# Tuning a minibinder against a Bacillota HIT domain protein

The starting design was a 93-residue minibinder that set a helix and a three-stranded sheet against the loops of its target, a HIT domain-containing protein from Bacillota.

Target sequence: MDCFYCTKDQRLLDLMIPMAEMTWSHVYLFRDQKHRGRCIVALKEHKDEIFQLSAEQRNGFFAEVSAVAEAIANLTKAGKINYAIYGDKVSHFHVHLVPKQVDGLQWGGPFTDTLPVVHLTDGEYQDLAKELLAELEPIAQREKLSLKAM

Starting design: SRPRRLTPQQAEDLIALLRRGFEEGRLELSARQLDAMEARLRRGATVSYSVEEHKGKWYGILAIQTDRRPVYYIFMPYPDPEQFRRLVEAILR

Computed backbone of the complex, before any changes:
């Protein structure tokens, strides 16, 4: 299979850091942190489109997306989370969660691929993932969602 | 670079650098975003910088962190990234 969300090979690890497993999703910290706290929530099962999910999968998956978005917002104090669903290059269903600061980078407009990637050090990635998980744990408990750190 | 807490004078010097970059068309911010950033810098911030190349262009990058954890990035094209380093180090010395 040539889907890196399914194989979890180096192509995935070059772009994102595994952070958590939930009932319907895997949660990743994205390596480009120019929007600090940006994560991906990817469906565990390989489905290409939202309409291929059962109602149970769809509802469960988006409950998980909501919990992760709240954790990001709590940690980063984002003015808004942008939710982006693409698939032109990587068809496996996944959602980008992009925290934007009021009057900060790309506020009021879409993202574009016009700016350099911002990488953190390994220690900074580890600290950010730990802080996000610490925010996510009580939210998952409140919402009765399964959460396992990766 | 290592994050450094700005003195009020360093904040004003950095604001001047940003304002000059904006006036020269080098800054990837709107006027409103620049005004908001100047206010943040005056209130107090910790700053670090780096340089990166993207699609054949060099950028100076400022990472600005306020007391409540938001991190803001400002991207400024610099054909000579060492000029950016020298300007920012002179401010942060």
């Amino acid at each position: 299979m040539d889907c890196f969300y399914c194989t979890k090979d180096q192509r995935l690890l070059d772009l994102m850091i595994p952070m958590a497993e939930m009932t319907w999703s895997h949660v990743y910290l994205f390596r480009d942190q120019k929007h600090r706290g940006r994560c991906i929530v990817a469906l565990k099962e390989h489905k290409d489109e939202i309409f291929q999910l059962s109602a149970e999968q769809r509802n469960g998956f988006f409950a998980e997306v909501s919990a992760v978005a709240e954790a990001i917002a709590n940690l980063t104090k984002a003015g808004k989370i942008n939710y982006a669903i693409y698939g032109d290059k990587v068809s496996h269903f996944h959602v980008h969660l992009v925290p934007k600061q009021v009057d900060g980078l790309q506020w009021g407009g879409p993202f574009t691929d016009t700016l350099p990637v911002v990488h953190l050090t390994d220690g900074e990635y580890q600290d950010l993932a730990k802080e996000l998980l610490a925010e996510l744990e009580p939210i998952a408990q409140r919402e009765k969602l399964s959460l396992k750190a990766m | 670079s290592r994050p450094r807490r700005l003195t009020p004078q360093q904040a004003e010097d950095l604001i001047a650098l940003l304002r000059r970059g904006f006036e020269e068309g080098r800054l990837e911010l709107s006027a409103r975003q620049l005004d908001a950033m100047e206010a943040r810098l005056r209130r107090g911030a910790t700053v670090s910088y780096s340089v990166e190349e993207h699609k054949g262009k060099w950028y100076g990058i400022l990472a600005i962190q306020t007391d409540r954890r938001p991190v803001y990035y400002i991207f400024m094209p610099y054909p000579d990234p060492e000029q950016f380093r020298r300007l920012v180090e002179a401010i942060l010395r």

The binder's second helix lay along target residues V102 to G104, and its first two strands met the target's D113 to P116. Its third strand placed Y72, Y73 and F75 against several target loops, while binder R69 reached the target's helices at L75 and E131.

All structures here were predicted, and effects on binding were computed from the modelled interfaces rather than measured. Each step mutated the running best, initially the starting design, and was compared with it.

## The rim of the interface

Step 1 combined H54Y+R69S+A90R. H54 had hydrogen-bonded to the backbone of target D113 and rested against T114, L115 and P116. R69 had touched target L75 and formed a salt bridge with E131, while A90 made no lasting contact. Predicted affinity was essentially unchanged, and the mutations were not kept. Y54 reproduced the histidine's contacts, and neither S69 nor R90 engaged the target. This suggested that position 54 accepted another polar ring and that the R69 salt bridge was dispensable.

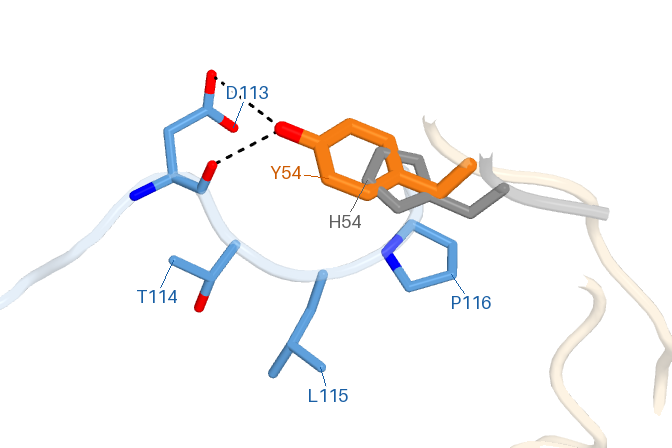
H54Y beside target D113, T114, L115 and P116, with the old side chain in gray, the new one in orange and target residues in blue. Dashes in these pictures mark polar contacts in a single prediction; some don't hold up in repeat predictions, and the text doesn't count them.

Step 2 tried E28V+Q33T+Y59F. E28 had only grazed target L115, Q33 had lain against D103 and hydrogen-bonded to the G104 backbone, and Y59 had bonded to the T114 backbone while covering P116. The variant was predicted to bind far worse, and no reliable binding mode emerged. Threonine is shorter than glutamine and phenylalanine lacks a hydroxyl, so both backbone hydrogen bonds may have been lost, though no single mutation could be blamed.

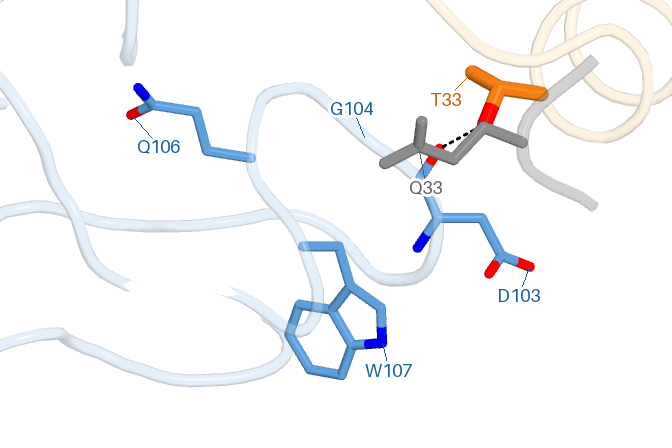
Q33T near target D103, G104, Q106 and W107.

## The third strand and its neighbours

Step 3 introduced R68S+Y72P+Y73E. R68 had no stable partner, Y72 had leaned on target Q101 and G104, and Y73 had contacted K34 and V118 while hydrogen-bonding to R36. Predicted affinity was much lower, and the binder's placement became uncertain. Two aromatic surfaces had gone at once, and proline, which cannot donate a backbone hydrogen bond, may also have distorted the strand.

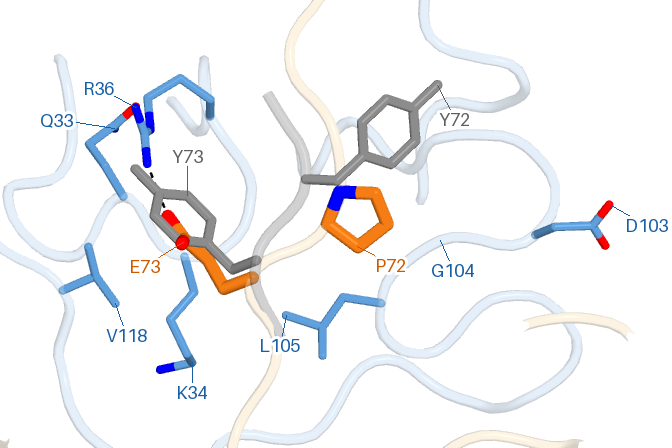
Y73E and Y72P with target K34, R36, D103, G104 and V118.

In step 4, E28D+Y73A altered the light touch on target L115 and the tyrosine beside K34, R36 and V118. This design was expected to be a far weaker binder, with no convincing complex. Shortening a peripheral glutamate is a mild change, so removing the ring and hydroxyl of Y73 seemed the likelier cause.

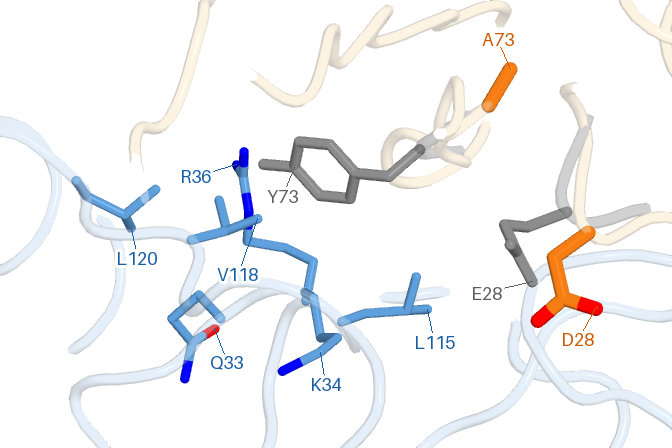
Y73A and E28D, overlaid on the earlier design's pose, near target K34, R36, L115 and V118.

Step 5 paired H54Y+Y72K, replacing the histidine along target D113 to P116 and the tyrosine on Q101 and G104. The pair was predicted to bind much worse and could not be placed with confidence. Since H54Y had been tolerated in step 1, suspicion fell on Y72K. A flexible, charged lysine is probably a poor substitute for a flat ring lying against a glycine.

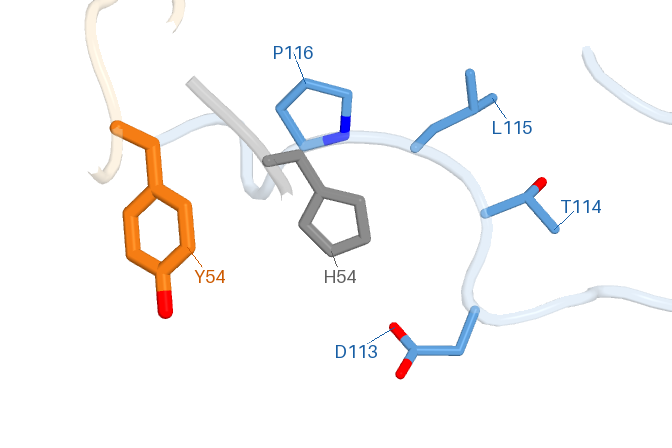
H54Y, overlaid on the earlier design's pose, beside target D113 to P116.

Step 6 made Y72K+F75L. Alongside Y72 on target Q101 and G104, this changed F75, which had nestled among K34, L105, L115, P116 and V118. Predicted affinity again fell steeply, leaving no dependable pose. Leucine might underfill that largely hydrophobic pocket, but with Y72K already suspect, the step said little about F75L itself.

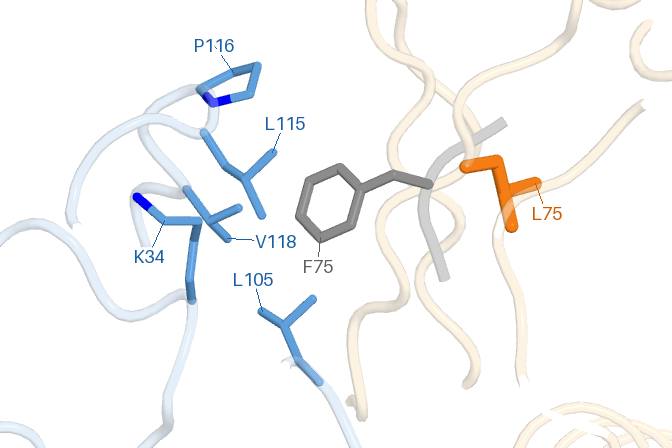
F75L among target K34, L105, L115, P116 and V118.

A36M+R40P+F75Y followed in step 7. A36 had sat against target D103, R40 had hydrogen-bonded to the V102 backbone, and F75 had occupied its pocket. The result was expected to be a much weaker binder, and its position on the target was unresolved. Each mutation offered a possible explanation: methionine could crowd D103, proline could break the binder's helix, and tyrosine could bury a hydroxyl among nonpolar groups.

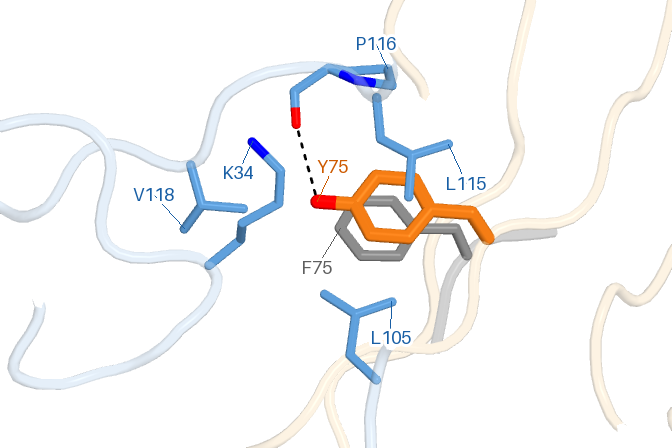
F75Y surrounded by target K34, L105, L115, P116 and V118.

Step 8 tested K55P+Y73W. K55 had made a salt bridge and a backbone hydrogen bond with target D113, and Y73 had spanned K34, R36 and V118. The variant was predicted to bind far worse, with no trustworthy arrangement of the two chains. Tryptophan may have been too bulky for the tyrosine's site, or proline may have reshaped the binder's loop.

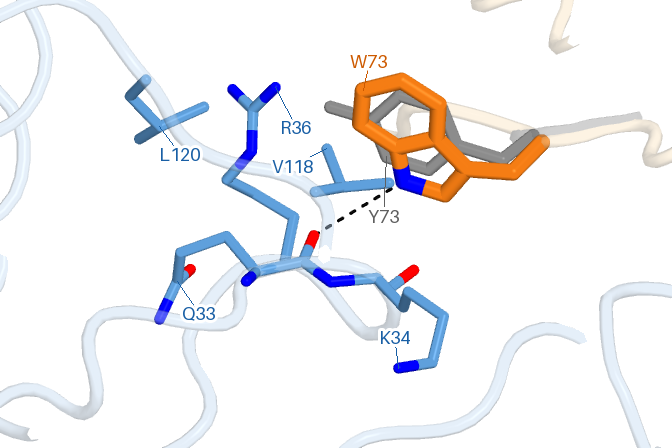
Y73W near target Q33, K34, R36, V118 and L120.

## The flanking loops and the sheet

Step 9 brought in R40M+R69N, replacing the arginine bonded to the target's V102 backbone and the one contacting L75 and E131. Predicted affinity was higher, and this became the running best. M40 made no steady contact, but N69 settled against target L75 and T76 and hydrogen-bonded to the L75 backbone. Neighbouring binder R68 took over the salt bridge with E131. A compact amide may have fitted the end of this target helix better than arginine, although a contribution from R40M could not be excluded.

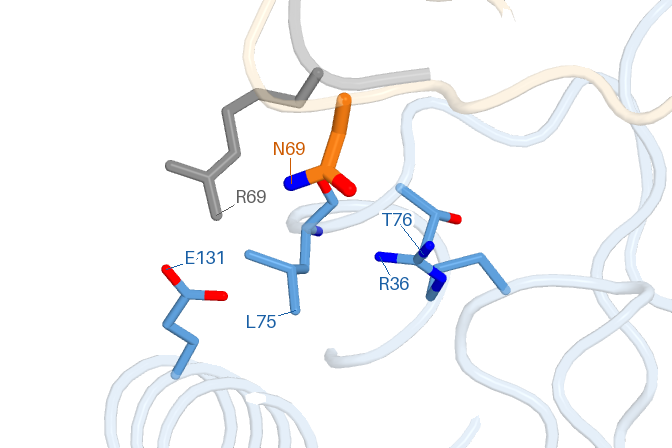
R69N beside target R36, L75, T76 and E131.

In step 10, V51S+A90R changed two residues that had no regular contact with the target. The variant was predicted to bind about as well as the running best and was set aside. Neither new side chain found a partner, which probably explained the lack of effect.

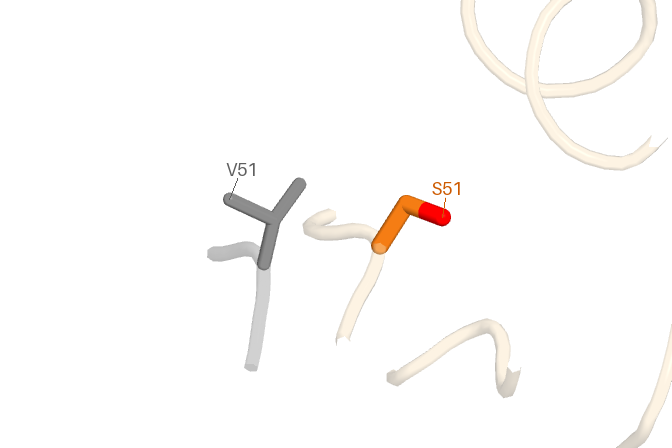
V51S, with no target residue close enough to be drawn.

Step 11 applied R68Y+P70Y+Y72A. R68 now paired with target E131, P70 rested on K77 and Q101, and Y72 still covered Q101 and G104. Predicted affinity was far lower, and no credible complex was found. The mutations removed a charge, added bulk at position 70 and stripped away the ring at 72. Their effects could not be separated, but every variant lacking Y72 had fared badly.

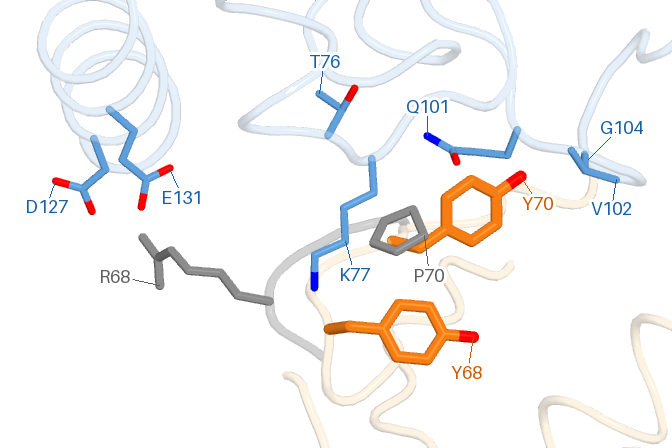
P70Y and R68Y, overlaid on the earlier design's pose, near target T76, K77, Q101 and E131.

Step 12 combined K55E+P70A. In the running best, K55 no longer held on to the target, while P70 touched K77 and Q101. This variant was expected to be a stronger binder, so both mutations were carried forward. E55 made no persistent contact, and A70 only brushed target T76 and Q101. Binder N69 exchanged its hydrogen bond to the L75 backbone for one to E131. Removing proline may have let the loop adjust, but the contacts did not clearly explain the gain.

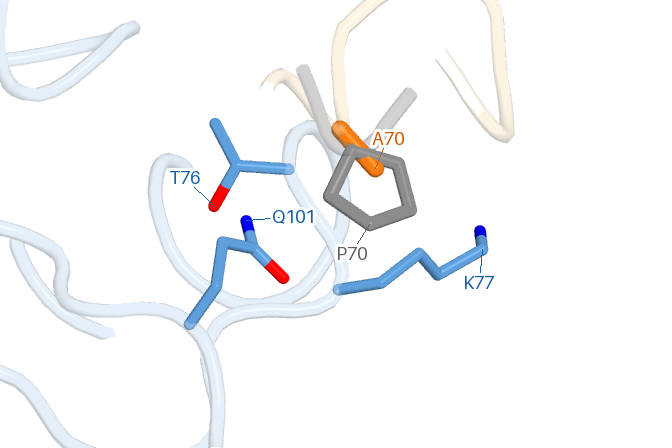
P70A next to target T76, K77 and Q101.

Step 13 made two conservative mutations, E52Q+Y73F. E52 had lain against target P116, and Y73 had touched K34 and V118 and hydrogen-bonded to R36. The design was predicted to bind worse and was dropped. Q52 stayed on P116 and added a bond to the target's V117 backbone, while F73 kept its packing but lost the bond to R36. The missing hydroxyl was the likeliest cause, consistent with the poor results of the other Y73 variants, though the lost charge at 52 might also have mattered.

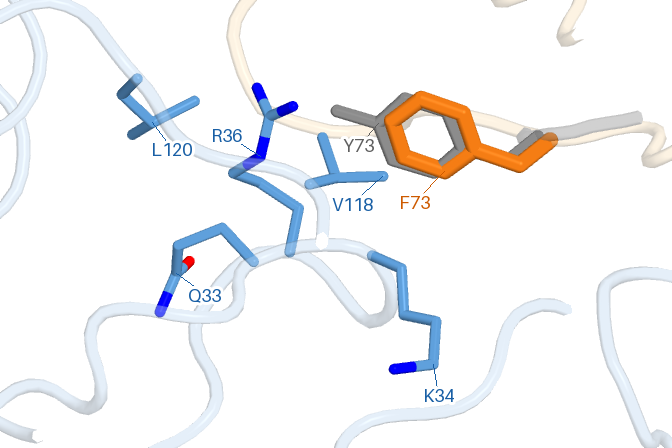
Y73F near target Q33, K34, R36, V118 and L120.

In step 14, Y59I+F75W replaced the tyrosine on target P116 and the phenylalanine enclosed by K34, L105, L115, P116 and V118. Predicted affinity was sharply lower, and the binder found no well-defined position. Tryptophan may have overfilled the pocket, and isoleucine lacks the flat face that suits packing against proline.

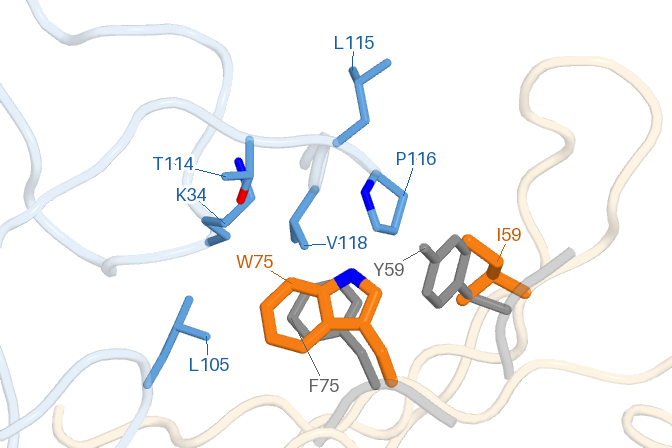
F75W and Y59I among target K34, L105, T114, L115, P116 and V118.

Step 15 introduced P3E+M40R+T66I, restoring the original arginine at 40. None of the three outgoing residues had steadily touched the target. The variant was predicted to bind better and became the running best. E3 and R40 made no lasting contact, but I66 packed against target Q101. Binder A70 also settled onto Q101, and Y72 gained a hydrogen bond to the V102 backbone, while V71 left target R36. Closer packing around Q101 was a plausible explanation, although T66I was never tested alone.

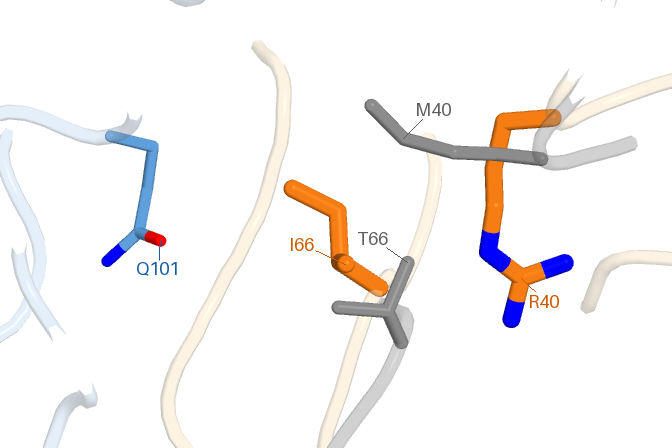
T66I and M40R, with target Q101.

## The complex as a whole

The design from step 15 was the best overall. It carried P3E+K55E+T66I+R69N+P70A relative to the start and was predicted to bind far better, with a confidently modelled interface.

Final design: SRERRLTPQQAEDLIALLRRGFEEGRLELSARQLDAMEARLRRGATVSYSVEEHEGKWYGILAIQIDRNAVYYIFMPYPDPEQFRRLVEAILR

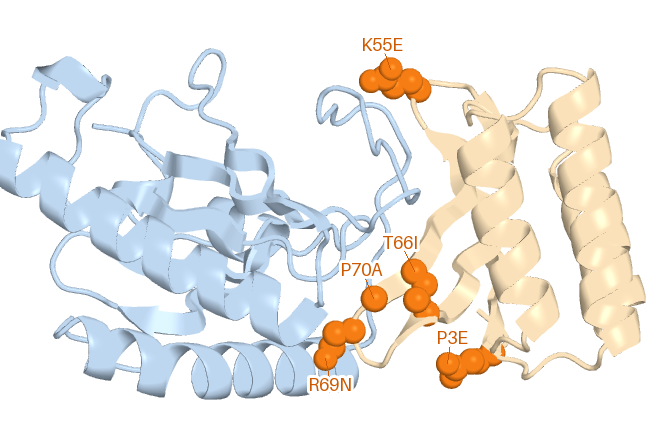
The whole final complex, with the target in pale blue, the binder in pale orange and side chains that differ from the start as orange spheres.

The predictions favored an aromatic core on the binder's third strand: Y72 over target Q101 and G104, Y73 with its hydroxyl on R36, and F75 in the pocket lined by L105, L115, P116 and V118. Around it, binder E52, H54, Y59 and I61 covered target P116, with tyrosine also tolerated at 54. Binder R32, Q33 and A36 supplied a positive charge, a hydrogen-bonding amide and a small side chain at target D103 and G104.

The predicted gains came with changes around binder positions 66 to 70. The favored arrangement had a hydrophobic I66 and a small A70 against target Q101, an acidic D67 paired with K77, a basic R68 paired with E131, and a compact, polar N69 beside L75 and T76.

The predictions argued against replacing Y72, Y73 or F75, even with another aromatic at 73 or 75. They also disfavored variants that altered Q33 or Y59 or introduced proline at 40, 55 or 72. Because mutations always came in groups, these warnings applied more firmly to the combinations than to any one residue.